Nanobody mutations against a Chryseobacterium AraC/XylS-type helix-turn-helix protein

Target, an HTH araC/xylS-type domain-containing protein, possibly a single domain of it: MFNEIRDIVEDKAYYKDVGFTISQLSNILKSNNLYISKAIKLNGFSNFSHYLNTCRIENVKKLLQENDISKVTLMYIYTESGFSNQSTFNRVFKQIEGVTPSEYLTNLNIEE

Starting nanobody (VHH): QVQLQESGGGLVQAGGSLRLSCAASGRTGSIDVMGWFRQAPGKEREFVAAINMIRGGTKYVDSVKGRFTISRDNSKNTVYLEMNSLKPEDTAVYYCGAITRLKPGWSGQENYDYWGQGTQVTVSS

The site was mostly helical. In the starting model, the binder's CDR1 lay against target E10, F45, E58, K61 and Y104, CDR2 against L64, Q65, L108 and E112, and CDR3 against I96, E97, Y104, N107, N109 and I110. Residues are numbered sequentially along each chain, without an antibody scheme.

All structures and rankings here were predicted, and no affinity was measured. Every mutation was in the binder, and each design was compared with the template, the best sequence up to that point.

G29F+D32L+I54V was computed to be strongly unfavorable. In the template, D32 formed a salt bridge with target K61 and hydrogen-bonded to Y104, I54 rested on L64, Q65 and L108, and G29 grazed E58 and K61. Leucine cannot supply those polar bonds, but the design could not be placed reliably, and no single mutation could be blamed.

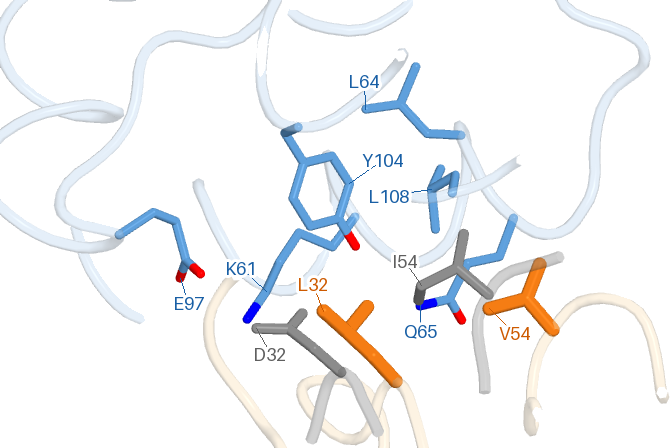
I54V and D32L near target K61, L64, Q65, E97, Y104 and L108, with old side chains gray, new ones orange and the target blue. Dashes in these pictures mark polar contacts in a single prediction; only those that persist from model to model count as bonds in the text.

I31Y also ranked far lower and gave no trustworthy pose. Isoleucine had only brushed target K61, so lost contacts did not explain the result. The bulky ring may have disturbed the shape of CDR1.

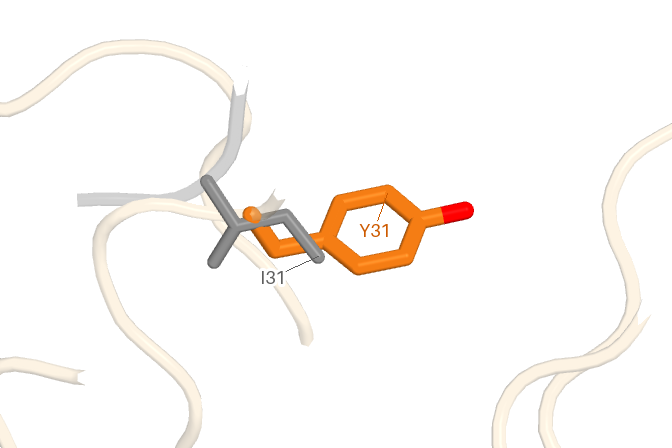
I31Y, with no target residue close enough to draw.

D32N was favored by the calculation and became the template. Aspartate had paired with target K61 but also sat near the negative E97. Asparagine hydrogen-bonded to K61, E97 and Y104 while still lying against Y104. An amide is about the same size, is neutral, and both donates and accepts hydrogen bonds, which probably suited a spot between opposite charges.

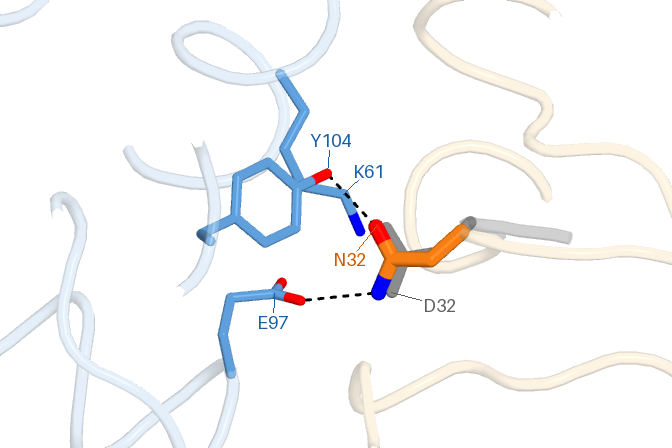
D32N among target K61, E97 and Y104.

T100S left the ranking essentially unchanged and was not kept. Both residues only skimmed target E97, so the threonine methyl apparently added little, and losing the contact between binder K59 and target E112 had no evident cost.

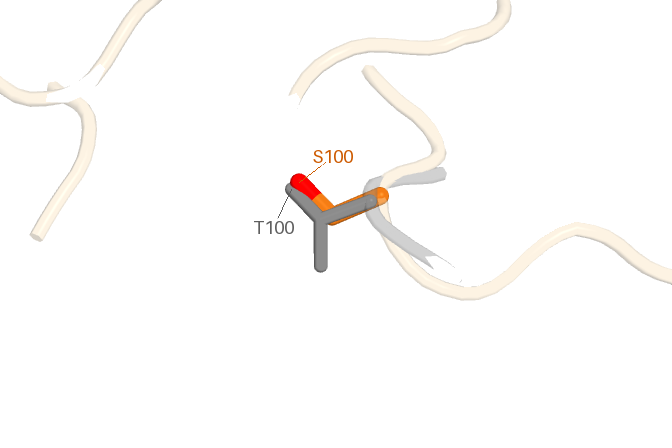
T100S, with no target residue within drawing range.

N32R was heavily disfavored, and its binding mode was uncertain. Arginine might have paired with target E97, but it is far longer than asparagine and would bring a positive charge beside K61. The position seemed to need a compact polar group.

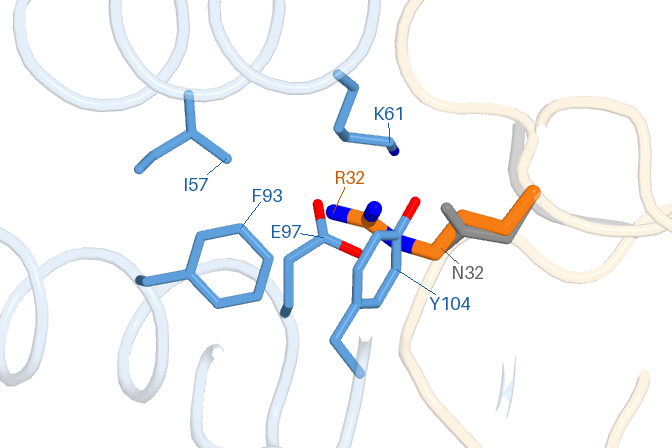
N32R laid onto the template's pose, near target I57, K61, F93, E97 and Y104.

I54L was expected to hurt badly. Leucine kept target L64, Q65 and L108 but exchanged K61 for Y104. The neighboring binder R55 lost its hold on L108 and its hydrogen bonds to the backbone of L64 and N67. Moving the side-chain branch outward may have been enough to unseat CDR2.

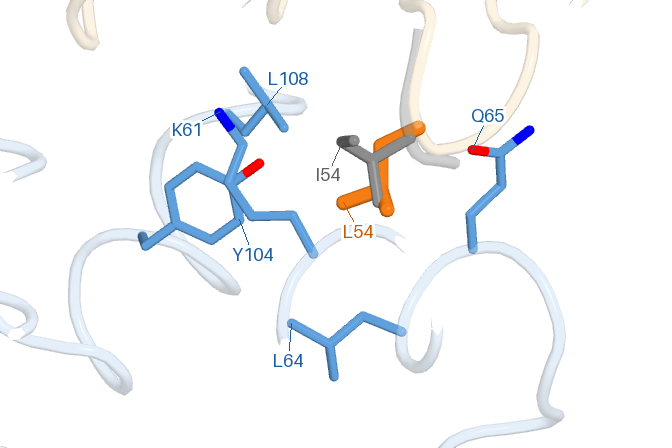
I54L against target K61, L64, Q65, Y104 and L108.

L102F+W106R+S107D ranked higher, and all three mutations were carried forward. Leucine had lain on target Y104 and N107, whereas phenylalanine covered V99 and Y104 and made a main-chain hydrogen bond with E97. W106 had bonded through its backbone to E112, which S107 grazed, but neither replacement held a steady contact. The aromatic ring was a plausible source of the gain, although this design alone could not separate the mutations.

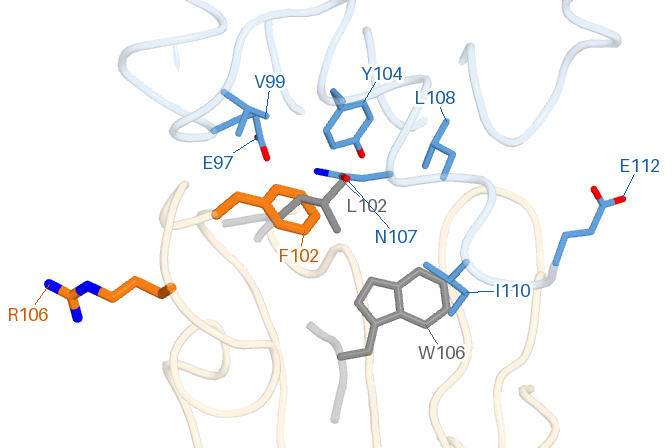
L102F and W106R with target E97, V99, Y104, N107, L108, I110 and E112.

The calculation strongly disfavored I31R+G57Q+T58E, which had no dependable pose. The original residues made only glancing contact with target K61, I110 and E111, respectively. Larger side chains may have distorted the loops, and the glutamate could have been repelled by the target's acidic end, but the cause remained unresolved.

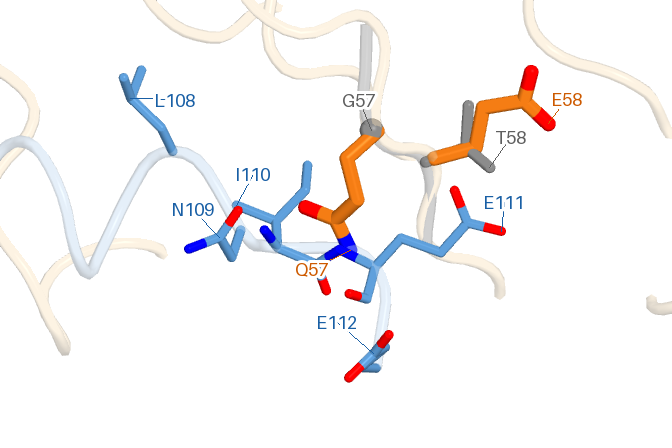
G57Q and T58E laid onto the template's pose, beside target L108 through E112.

G108R was expected to help and joined the template. Neither glycine nor arginine steadily touched the target. Elsewhere, binder R55 gained a salt bridge with target E112 and framework N74 bonded to Q65, while some CDR1 and CDR3 contacts faded. The benefit was presumably indirect, perhaps through CDR3 shape or added positive charge facing an acidic site.

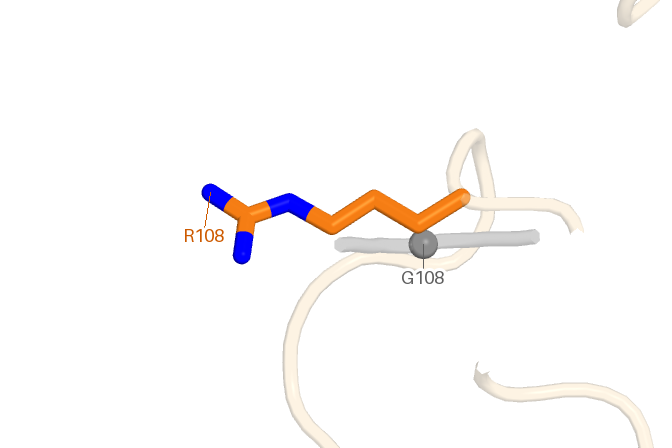
G108R, with the old binder laid onto the new pose and no target residue near enough to show.

G29P ranked much lower. Proline still grazed target E58, but binder R27 lost F45 and traded its salt bridge with E58 for one with D11. The backbone bond from binder S30 moved from K61 to E58. Proline's restricted backbone probably pulled CDR1 out of its earlier arrangement.

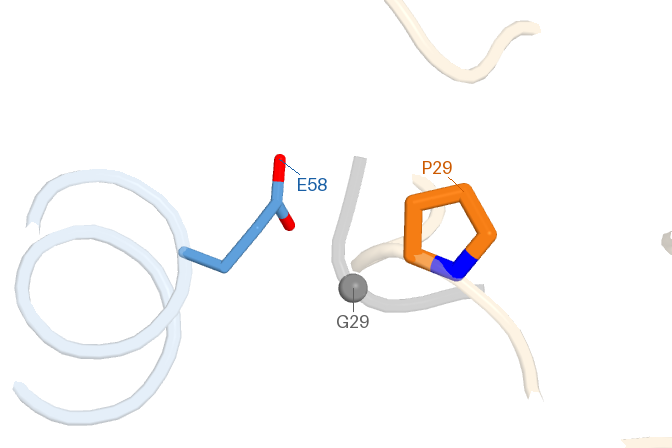
G29P beside target E58.

F102I was computed to be very unfavorable. Isoleucine still reached target Y104 and N107, but lost V99 and the backbone hydrogen bonding to E97. Binder N52 and R55 also let go of E111 and the E112 salt bridge, respectively. A smaller, branched side chain apparently could not fill the ring's place.

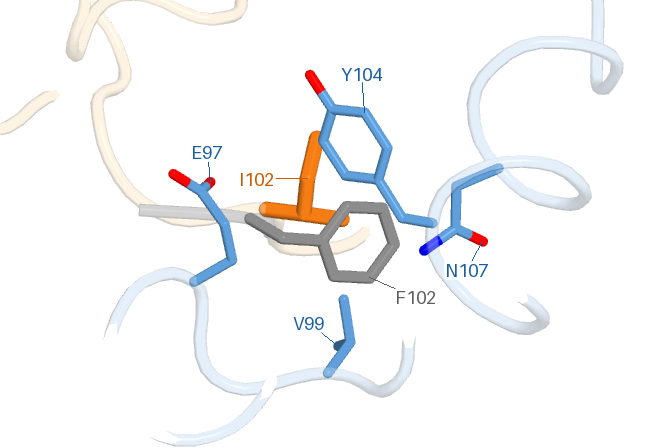
F102I near target E97, V99, Y104 and N107.

G29S+I54S+F102P fell far below the template and yielded no credible complex. Besides replacing the flexible glycine, it removed hydrophobic bulk from target L64 and L108 and took the ring off V99 and Y104. Proline also lacks a backbone NH for hydrogen bonding. Any of these could have contributed.

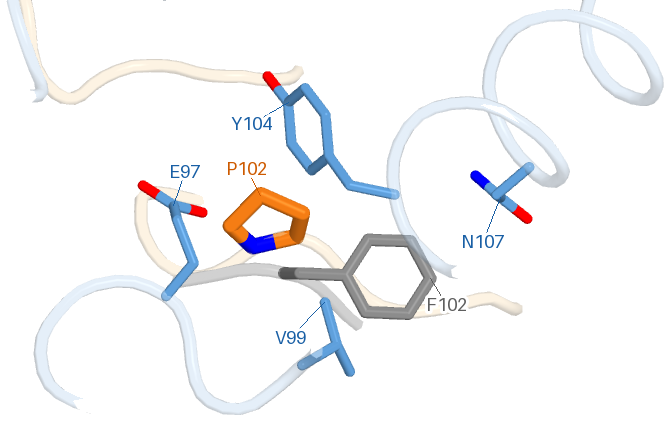
F102P laid onto the template's pose, with target E97, V99, Y104 and N107.

G57T was disfavored. Threonine settled against target E112, which glycine had only brushed, but binder N74 lost its hydrogen bond and packing with Q65. The added side chain may have shifted the binder, improving one contact at the expense of another.

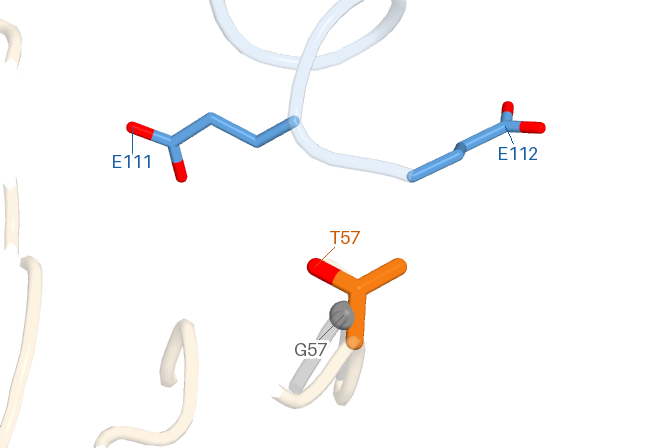
G57T next to target E111 and E112.

R55E was expected to hurt considerably. Arginine had lain along target L108 and E112 and formed a salt bridge with the latter. Glutamate touched L108 and N109 instead, and the hydrogen bonds from binder N52 to E111 and N74 to Q65 disappeared. Repulsion from the target's terminal glutamates was a likely cause.

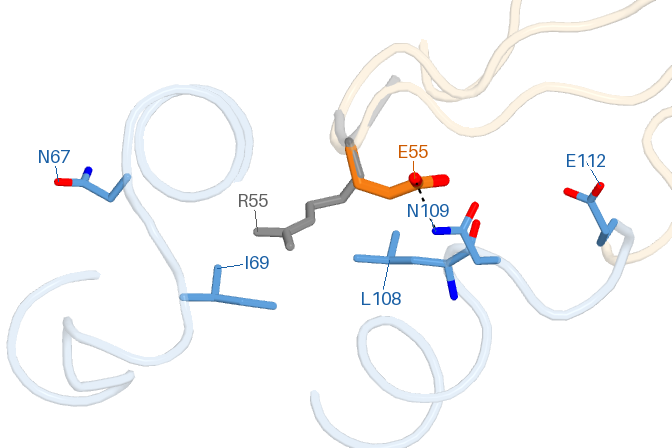
R55E with target N67, I69, L108, N109 and E112.

G105K was computed to be neutral and was not adopted. Neither residue engaged the target consistently. Binder R55 lost its salt bridge with E112 without a clear penalty, suggesting that this bridge alone was dispensable. Extra positive charge in CDR3 was not automatically useful.

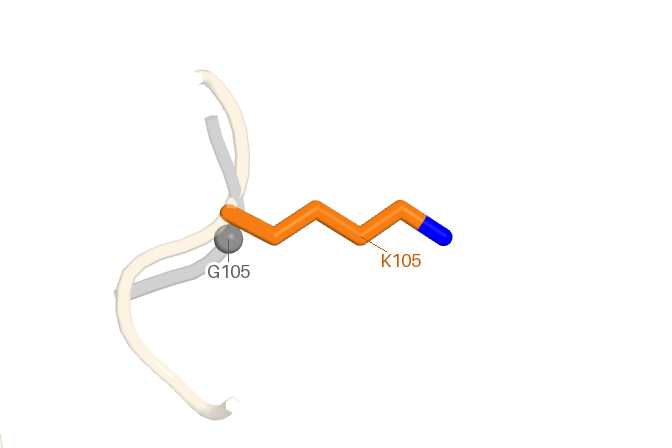
G105K, with no target residue close enough to appear.

R106K ranked about level with the template, so arginine stayed. By this stage R106 formed a salt bridge with target E111, lay against it and bonded to its backbone. Lysine preserved only the salt bridge, which suggested that either positive side chain would serve.

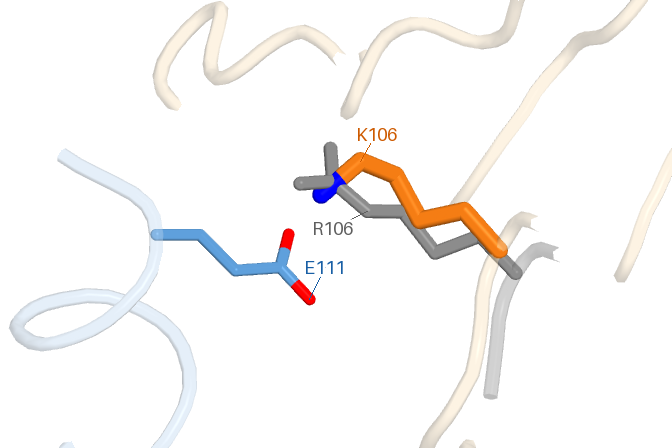
R106K beside target E111.

F102L, a return to the starting residue, was strongly disfavored. Like isoleucine, leucine kept target Y104 and N107 but lost V99 and the backbone bonding to E97. This isolated the value of phenylalanine in the current template and supported its role in the earlier gain from L102F+W106R+S107D.

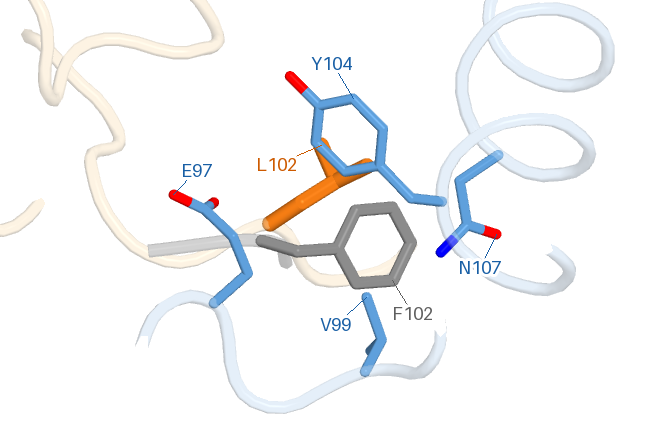
F102L near target E97, V99, Y104 and N107.

N52E ranked lower. Asparagine had hydrogen-bonded to target E111, while glutamate lay against L108 instead, and binder R55 lost its salt bridge with E112. Replacing a hydrogen-bond donor with an acid probably suited this negative patch poorly.

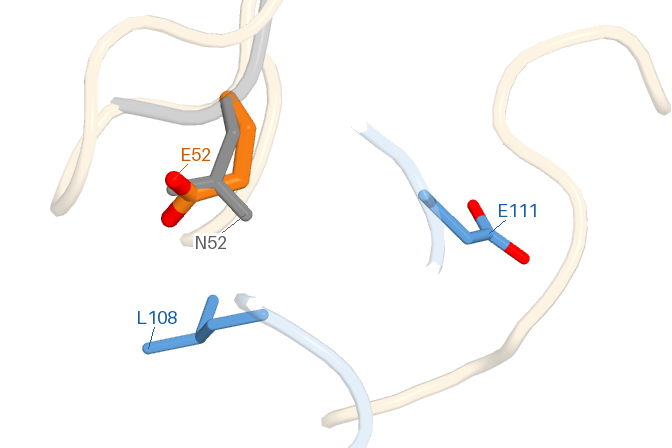
N52E with target L108 and E111.

F102W made no clear difference to the ranking, and phenylalanine was retained. Tryptophan reproduced the backbone bonding to target E97 and the contacts with V99, Y104 and N107. Both aromatics thus did what leucine and isoleucine had not, suggesting that a broad, flat side chain held the loop in place.

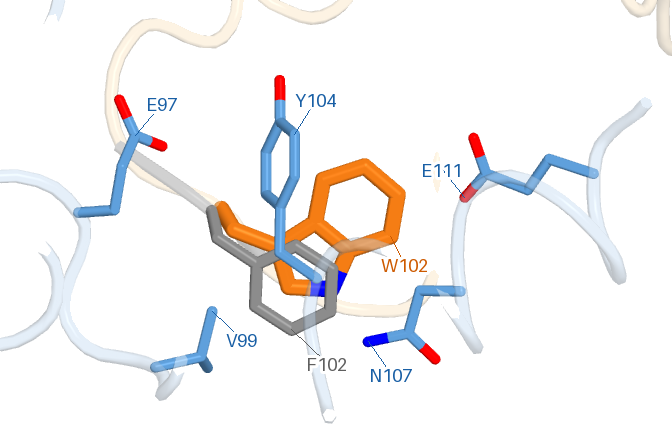
F102W against target E97, V99, Y104, N107 and E111.

The best design carried D32N+L102F+W106R+S107D+G108R. It ranked far above the start, and its predicted interface was confident.

Its sequence: QVQLQESGGGLVQAGGSLRLSCAASGRTGSINVMGWFRQAPGKEREFVAAINMIRGGTKYVDSVKGRFTISRDNSKNTVYLEMNSLKPEDTAVYYCGAITRFKPGRDRQENYDYWGQGTQVTVSS

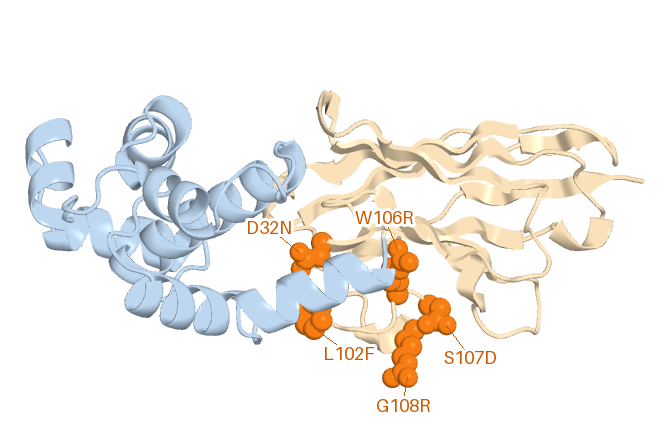
The whole final complex, with the target pale blue, the binder pale orange and the side chains that differ from the start as orange spheres.

For this target, the predictions favored a compact neutral amide at binder position 32, bridging target K61, E97 and Y104, and an aromatic at 102, covering V99, Y104 and N107 with its backbone bonded to E97. They favored isoleucine over leucine at 54, against L64, Q65 and L108. Near target E111 and E112, they favored asparagine at 52 and arginine at 55, with arginine or lysine equally acceptable at 106. Arginine at 108 helped without a steady contact, and the contribution of S107D was never isolated. Binder R27, paired with target E10 and E58, and N74, bonded to Q65, also supported the modelled interface but were never mutated.

The calculations argued against acids at binder positions 52 and 55, arginine at 32, leucine or isoleucine at 102, proline at 29, tyrosine at 31 and threonine at 57. Those last three positions hardly touched the target, yet the predictions favored leaving G29, I31 and G57 as they were.